How a small helical protein meets an iron-sulfur protein, one mutation at a time

What are we trying to bind? The target is a 4Fe-4S binding protein from Actinomycetota, perhaps only one domain of it, and proteins of this family typically use cysteines to hold iron-sulfur clusters.

Target sequence: MSKDYAFSHDPKRCIKCYTCEIACKQWRGIDPGAFKLRRVYEVTTGSFPQVTRTFHSIACMHCPDAPCIPACSPGAISKNPADGIVRVDASKCNGCRECLEACPFSVPAFDSDGIMHLCDLCADRLAYGKQPICVEACPTHALRWRLSEKGCG

Where does the binder sit? It covers a target helix running from about Thr19 to Trp27, the loop just before it (Ile15 to Tyr18), the loop at Pro32 and Gly33, and a later stretch from Arg125 to His141. This surface mixes greasy patches, such as Ile22, Ala23 and Ile133, with charged residues, such as Lys16, Lys25 and Lys130. The binder is an 80-residue minibinder whose second and third helices make most of the contact.

Starting binder sequence: QSPEEELRRLLEEYPPEHPEDAEPVLKAHFIGLYIQELQEEYGFSEEEVEEALRRMERLLVRDASLSEMSEEFRRILRSR

Predicted complex (target, then binder):
Amino acid sequence: MSKDYAFSHDPKRCIKCYTCEIACKQWRGIDPGAFKLRRVYEVTTGSFPQVTRTFHSIACMHCPDAPCIPACSPGAISKNPADGIVRVDASKCNGCRECLEACPFSVPAFDSDGIMHLCDLCADRLAYGKQPICVEACPTHALRWRLSEKGCG
Amino acid sequence: QSPEEELRRLLEEYPPEHPEDAEPVLKAHFIGLYIQELQEEYGFSEEEVEEALRRMERLLVRDASLSEMSEEFRRILRSR
């Protein structure tokens, strides 16, 4: 069953170059280091001696039924029905990390103050007809994006 | 077969959709190809890659040139 996620990623095209992470940090002004909204990782599958490595890039998928929203008891996380973007109101976040436990992709990221942040689909870029910087920067086009089809209210 | 030549080839095949993003995308590509090379050719561990990323990301914050990034890559290799 296909999901209306904001991003898709083709592991066959990915070369684990980290360009998407670098571009995201550069666009969002995120300091060098472990805090990041988009994460590149490797998965090893199979059994010796038939072991396969695949490369992946993940950020908030802006899920149609985002489990992080009901998990957030202070109500800091919401999904805008007009664009489908899941957002965090930092002033309401209490740092409890329940959203991380609820997210099937483990993408909630916490800054040095314990406040949760998510990819926002580069909404500032979308407002000017541009695509997310991570997609723009991916050299092999392994990373693609979309807005959800309008069928929600 | 230099990283610069490989980057030029990739940019010709996959140019940025918006020209005004060319420089930040180019710099991200440049670093990305070096990071990929550290892993594939030199066998850098995940920890070594994370440190290399941190060093190259600091250069981006300082708006460093591609030449400065290339020199930092060489320093990373020499320090291993």

Bear in mind that a computer predicted every structure and every binding outcome here; nobody has measured them. Each design changes the running best, which is replaced only when a design is predicted to do better.

I wonder if you could help me understand the effect of Q36S/R54K/L60V on how well the binder recognises the target. Recognition suffers badly, the prediction says. Gln36, on helix 2, rests against the target's Ile15 and Cys17, and Ser36 only grazes them. On helix 3, Lys54 touches Pro32 and Gly33 as lightly as Arg54 did, and Val60 still meets Gln26. Serine is both short and polar, so it probably offers those two residues little, though the mutations were made together. The starting design remains the running best.

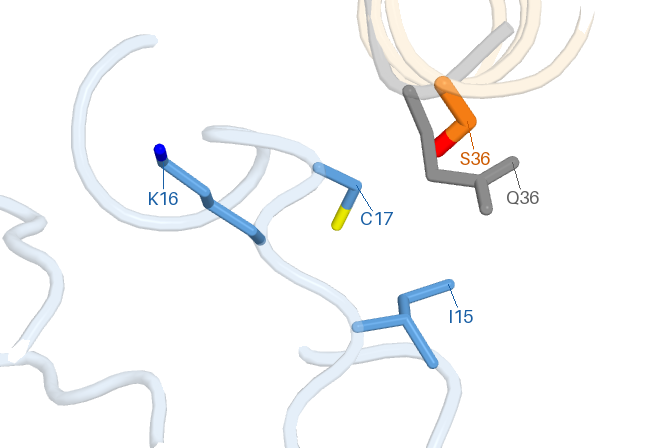
Q36S on the binder (old side chain gray, new one orange) beside the target's Ile15, Lys16 and Cys17 (blue). Dashes in these pictures mark polar contacts in a single prediction; the discussion ignores those that don't recur across predictions.

How would you rate A28Y/Q36V: positive, negative or null for affinity? Positive, most likely, by prediction. Ala28, in the middle of helix 2, sits on the target's Ile22 and Ala23; Tyr28 covers both and reaches Gln26 as well. Val36 keeps the contacts with Ile15 and Cys17. A broad aromatic ring and a greasy valine plausibly suit these largely nonpolar neighbours, but the pair can't be separated here. Both mutations carry forward into the new running best.

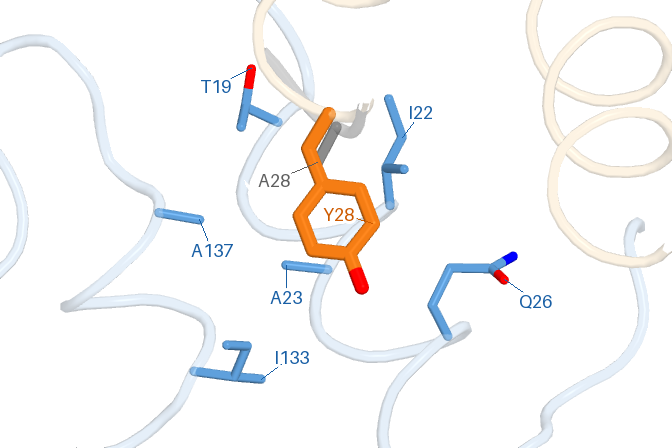
A28Y on the binder, with the target's Thr19, Ile22, Ala23, Gln26, Ile133 and Ala137.

Could you give me your best estimate of whether Y14F/Y28F strengthens, weakens or preserves binding to the target? Preserves it, by this computed estimate. Phe28 holds the same target neighbours as Tyr28: Ile22, Ala23 and Gln26. Phe14, in the loop before helix 2, stays against Pro139 and His141 but loses Thr140. Since phenylalanine is tyrosine without its hydroxyl, the rings probably matter more than the hydroxyls at these positions. The running best keeps both tyrosines.

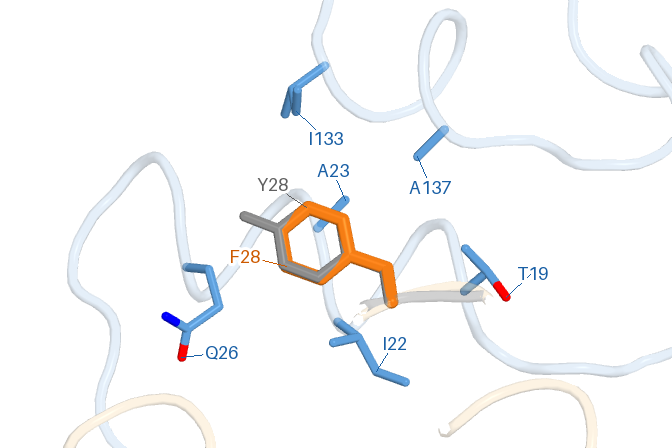
Y28F on the binder, facing the target's Thr19, Ile22, Ala23, Gln26, Ile133 and Ala137.

With respect to the target, does the E46Y/L60M design bind more tightly than the running best? No; binding is predicted to be weaker. Glu46, on helix 3, lies near the target's Glu42, an unfavourable pairing of like charges, yet swapping it for tyrosine doesn't help. Tyr46 merely brushes Tyr18. Met60 still covers Gln26, and the binder's Gln39 gains contact with Lys16. One possible reason is that a negative charge is useful near Lys16, which Glu46 paired with in the starting design. Neither mutation is kept.

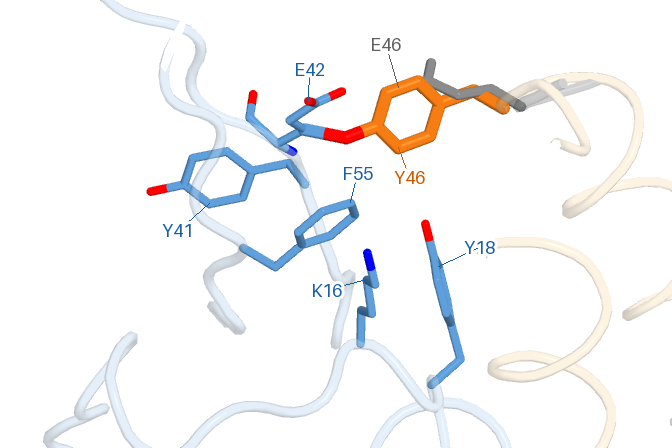
E46Y on the binder, near the target's Lys16, Tyr18, Tyr41, Glu42 and Phe55.

Say we engineer Q39R/R54Y into the binder: gain, loss, or no real change in binding? No real change, as modelled. Gln39, on helix 2, uses its side chain to hydrogen-bond to the backbone of the target's Lys16. Arg39 does the same, adds the backbone of Ile15 and lies against Lys16. Tyr54 keeps Arg54's contacts with Pro32 and Gly33, while Glu57 loses its packing against Lys25. Arginine is long and polar, so it can likely stand in for glutamine here. The running best stays as it was.

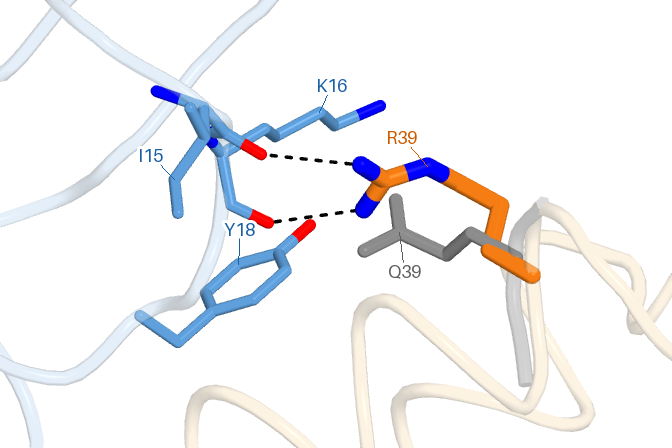
Q39R on the binder, beside the target's Ile15, Lys16 and Tyr18.

What about G32Y/V36Y, and how well does the binder recognise the target with it? Recognition suffers badly, by prediction. Gly32, on helix 2, makes only slight contact with Cys17 and Thr19, while Val36 rests on Ile15 and Cys17. With tyrosine at both positions, the model no longer finds a placement it trusts, so there are no new contacts to read. Two bulky rings may simply be too large for this close-fitting stretch. Both mutations are dropped.

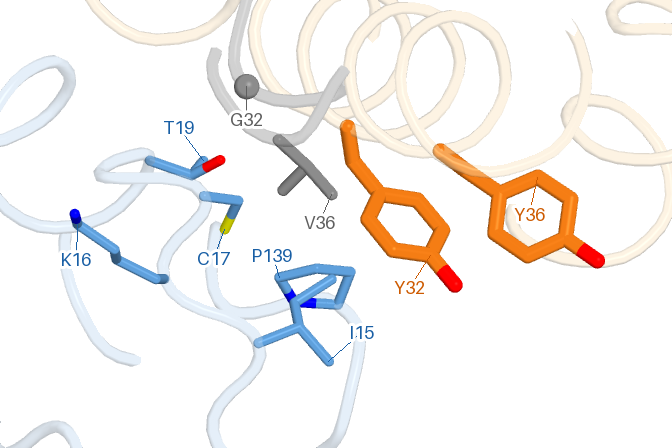
G32Y and V36Y on the binder, near the target's Ile15, Lys16, Cys17, Thr19 and Pro139.

Is V25M/E50K/L60I positive, negative or null for affinity? Negative, most likely, the model suggests. On helix 2, Val25 sits against the target's Ala137, whereas Met25 moves to Glu136. On helix 3, Glu50 forms a salt bridge with the target's Lys36, and Lys50 finds no steady partner. Ile60 does rather well, keeping Gln26 and adding Ile22 and a hydrogen bond from its own backbone to Gln26. Tyr28 also gains contacts, but the whole binder shifts, and Tyr14 and Glu17 lose some of theirs. Putting a positive charge where a negative one faced a lysine is a likely part of the cost. The running best is unchanged.

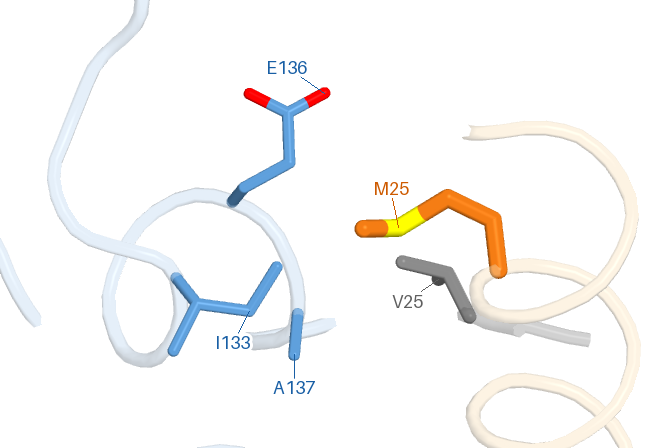
V25M on the binder, with the target's Ile133, Glu136 and Ala137.

Does Y28E/E50F/V61E strengthen, weaken or preserve binding? Weakens it greatly, by this predicted estimate. Tyr28 covers Ile22, Ala23 and Gln26; Glu50 pairs with Lys36; Val61, on helix 3, rests on the target's Pro32. With all of these replaced, no trustworthy placement emerges. Charged side chains at 28 and 61 probably sit poorly against nonpolar neighbours, though nothing here separates them from E50F. The running best carries on without them.

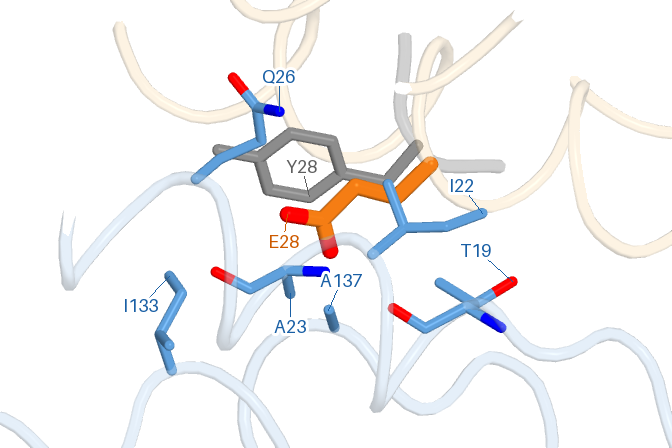
Y28E on the binder, laid onto the earlier design's pose, with the target's Thr19, Ile22, Ala23, Gln26, Ile133 and Ala137.

Does the E20M/Q39G/R54K design bind the target more tightly than the running best? No; binding is predicted to be far weaker. Glu20, at the start of helix 2, forms a salt bridge with the target's Lys130, and Met20 has no steady contact at all. Gly39 likewise loses the hydrogen bond to Lys16's backbone. Lys54 keeps Pro32 but lets go of Gly33. Methionine has no charge and glycine no side chain to offer, which probably explains the lost contacts, if not how the loss divides between them. All three mutations are left behind.

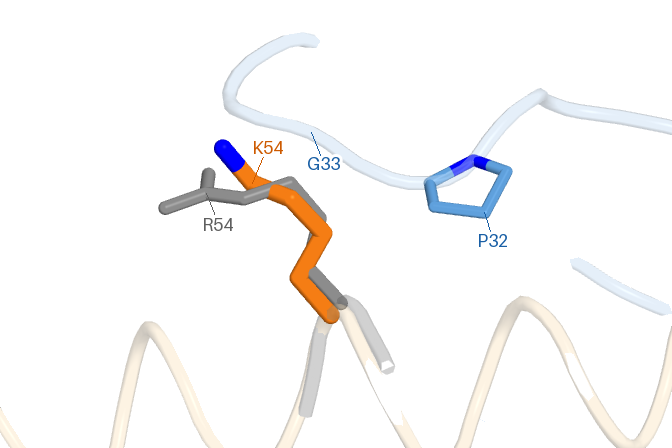
R54K on the binder, beside the target's Pro32 and Gly33.

Now suppose we build in Y28Q/Q39M/E46R: gain, loss, or no real change? A large loss, by prediction. Before the change, Tyr28 covers Ile22, Ala23 and Gln26, Gln39 holds Lys16's backbone, and Glu46 lies near Glu42. Afterwards the model can't place the binder with any assurance. Gln28 gives up an aromatic ring over a greasy patch, and that may contribute, but the blame can't be divided. The running best keeps Tyr28, Gln39 and Glu46.

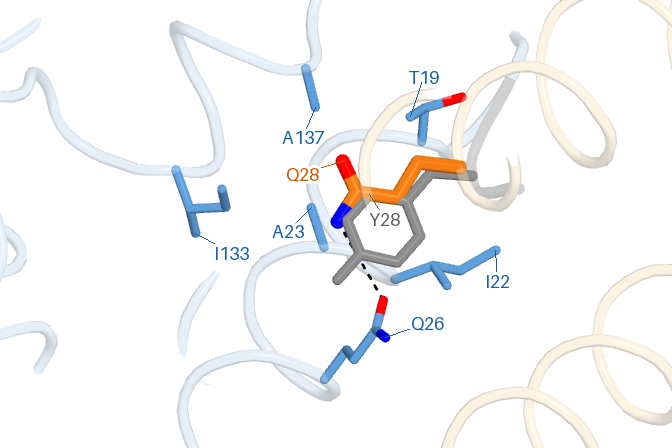
Y28Q on the binder, facing the target's Thr19, Ile22, Ala23, Gln26, Ile133 and Ala137.

How does E17Y/L60G, combined with E57L, affect recognition of the target? Recognition suffers badly, according to the model. Glu17, in the loop before helix 2, hydrogen-bonds through its backbone to the target's Glu136, although its own negative charge sits close to that residue's. On helix 3, Glu57 forms a salt bridge with Lys25, and Leu60 covers Gln26. The altered binder has no dependable placement. Leucine can't pair with Lys25 and glycine has no side chain to cover Gln26, so both are plausible contributors. None of these mutations is carried forward.

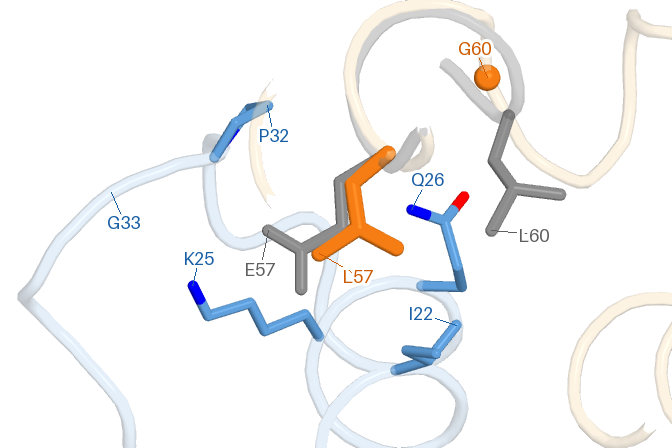
E57L and L60G on the binder, laid onto the earlier design's pose, with the target's Ile22, Lys25, Gln26, Pro32 and Gly33.

Rate E46I/L53A/L60F: positive, negative or null? Negative, most likely, and strongly so in the prediction. Leu53, on helix 3, sits against the target's Tyr18 and Ile22, and the smaller Ala53 keeps only Tyr18. Phe60 picks up Ile22 while holding Gln26, and Ile46 finds Arg53 and Phe55 on the target. Yet the binder shifts, and Tyr14, Glu17 and His18 lose contacts at the far end, while Val25 and Tyr28 gain some. Alanine's small size may leave a gap at 53, though it isn't tested alone. The running best stands.

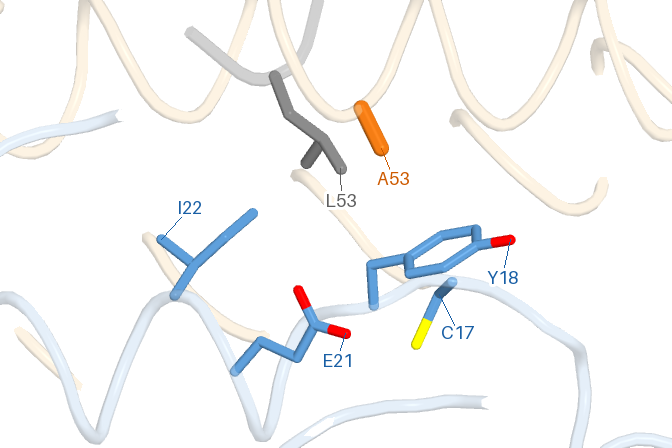
L53A on the binder, near the target's Cys17, Tyr18, Glu21 and Ile22.

Would you estimate that E17D/Q39N/E46Q strengthens, weakens or preserves binding? Weakens it, by this computed estimate. Asp17 keeps the backbone hydrogen bond to Glu136 and adds one to Gln131, and Gln46 gains hydrogen bonds to Lys16 and Tyr18. Asn39, however, only skims Lys16 and Tyr18 and no longer holds Lys16's backbone, and Glu57 loses its packing on Lys25. Asparagine is shorter than glutamine, so reach is a likely problem at 39. The running best is still the one to beat.

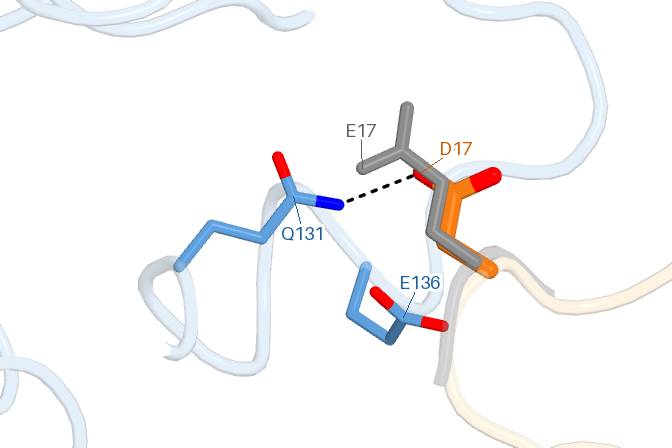
E17D on the binder, beside the target's Gln131 and Glu136.

Does E20H/L60F bind more tightly than the running best? No; binding is predicted to be much weaker. His20 still leans on Lys130 but has lost the salt bridge that Glu20 makes. Phe60 covers Gln26 just as Leu60 does. His18 gains Gln131 and Tyr28 gains Ile133, and the close approach of Glu17 to Glu136 is relieved. Losing a negative charge opposite a lysine is the likeliest visible cost, but the contacts don't fully account for so large a drop. Neither mutation stays.

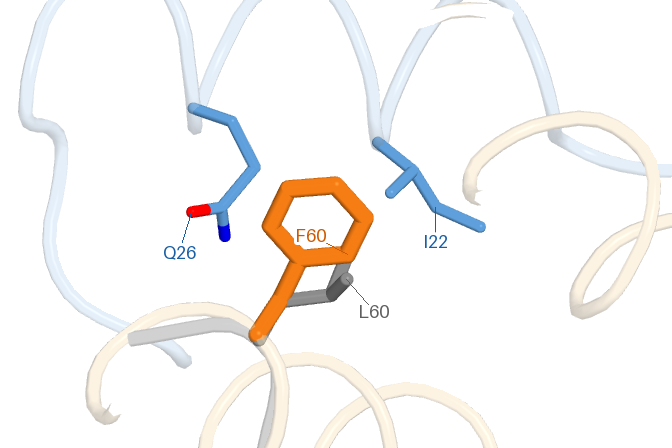
L60F on the binder, with the target's Ile22 and Gln26.

Say we engineer L10I/V25I/H29Q into the binder. Gain, loss, or no real change? A gain, by prediction. Ile25 now touches Ile133 and Glu136 as well as Ala137, which was all Val25 reached. Ile10, on helix 1, sits more firmly on Pro139 than Leu10 did. Gln29 keeps His29's contacts, with its side chain hydrogen-bonded to Ala137's backbone and resting on Pro139. His18 loses a backbone hydrogen bond to Glu136, and Glu20 loses its packing on Lys130. Isoleucine is slightly larger than valine and just as greasy, which probably helps at 25. All three mutations join the running best.

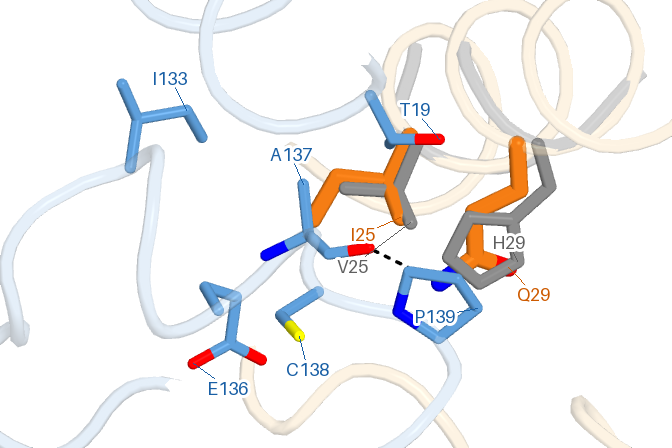
V25I and H29Q on the binder, near the target's Thr19, Ile133, Glu136, Ala137, Cys138 and Pro139.

What does Y14L/R54I do to recognition? Recognition looks essentially the same in the prediction. Tyr14 rests on His141, and Leu14 hardly meets it. Ile54 sits more firmly on Gly33 than Arg54 did, but no longer reaches Pro32. A small loss at one end may offset a small gain at the other. The running best keeps Tyr14 and Arg54.

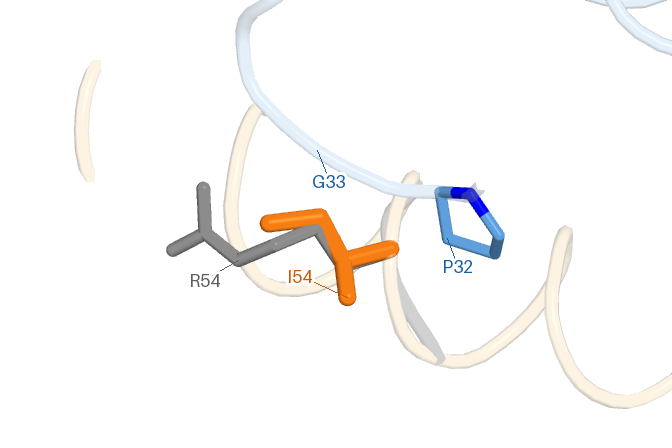
R54I on the binder, beside the target's Pro32 and Gly33.

And F30L/V36A: positive, negative or null for affinity? Positive, most likely, by prediction. Residue 30, on helix 2, has no steady target contact as either phenylalanine or leucine. Ala36 keeps Cys17 but gives up Ile15, and Arg58 loses Pro32, while Tyr28 gains Ile133. Alanine is small but nonpolar, which may suit the spot beside Cys17; otherwise, the contacts don't clearly explain the gain. Both mutations are kept.

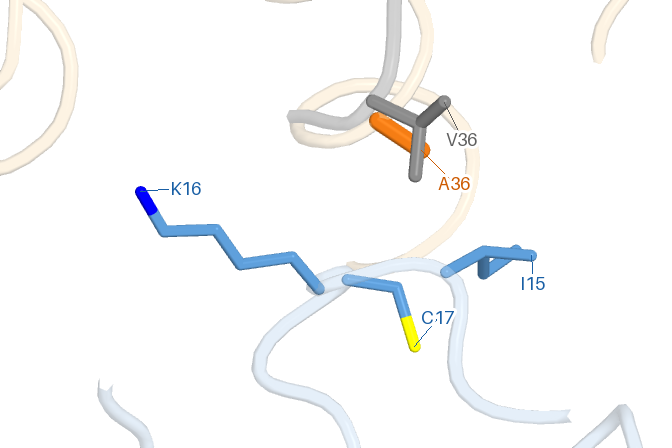
V36A on the binder, with the target's Ile15, Lys16 and Cys17.

Which design comes out on top? This last one, carrying L10I/V25I/A28Y/H29Q/F30L/Q36A relative to the start, and it is predicted to bind far better than the starting design.

Final binder sequence: QSPEEELRRILEEYPPEHPEDAEPILKYQLIGLYIAELQEEYGFSEEEVEEALRRMERLLVRDASLSEMSEEFRRILRSR

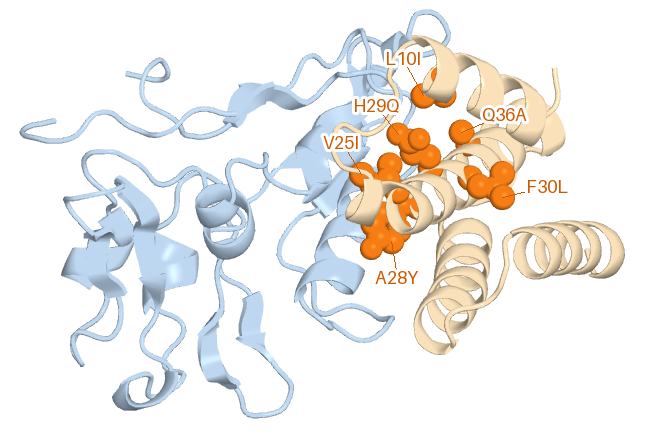
The whole final complex, with the target in pale blue, the binder in pale orange and the side chains that differ from the start as orange spheres.

So what does this target want from a binder? The predictions favor a greasy, well-filled helix 2. Position 28 wants an aromatic ring over Ile22, Ala23 and Gln26; tyrosine and phenylalanine both serve, while designs with glutamate or glutamine there fare badly. Position 25 favors isoleucine against Ile133 and Ala137. Position 36 seems to want something small to medium and nonpolar, since valine and alanine appear in improved designs and serine and tyrosine in poor ones.

Around that core, the predictions favor matching the target's lysines with negative charge: Glu20 for Lys130, Glu57 for Lys25 and Glu46 for Lys16. Every design that replaces one of these is predicted to do worse, though always alongside other mutations. Position 39 wants a long, polar side chain that can reach Lys16's backbone, as glutamine and arginine do. On helix 3, Leu53 and Leu60 are best left alone, because no design that changes either is predicted to improve. Positions 14 and 54 look more forgiving.

What should you avoid? Charge against the greasy patch, bulk beside Cys17, and side chains too short to reach their partners. Because every design combines mutations, treat these lessons as well-supported guesses, and test them one at a time.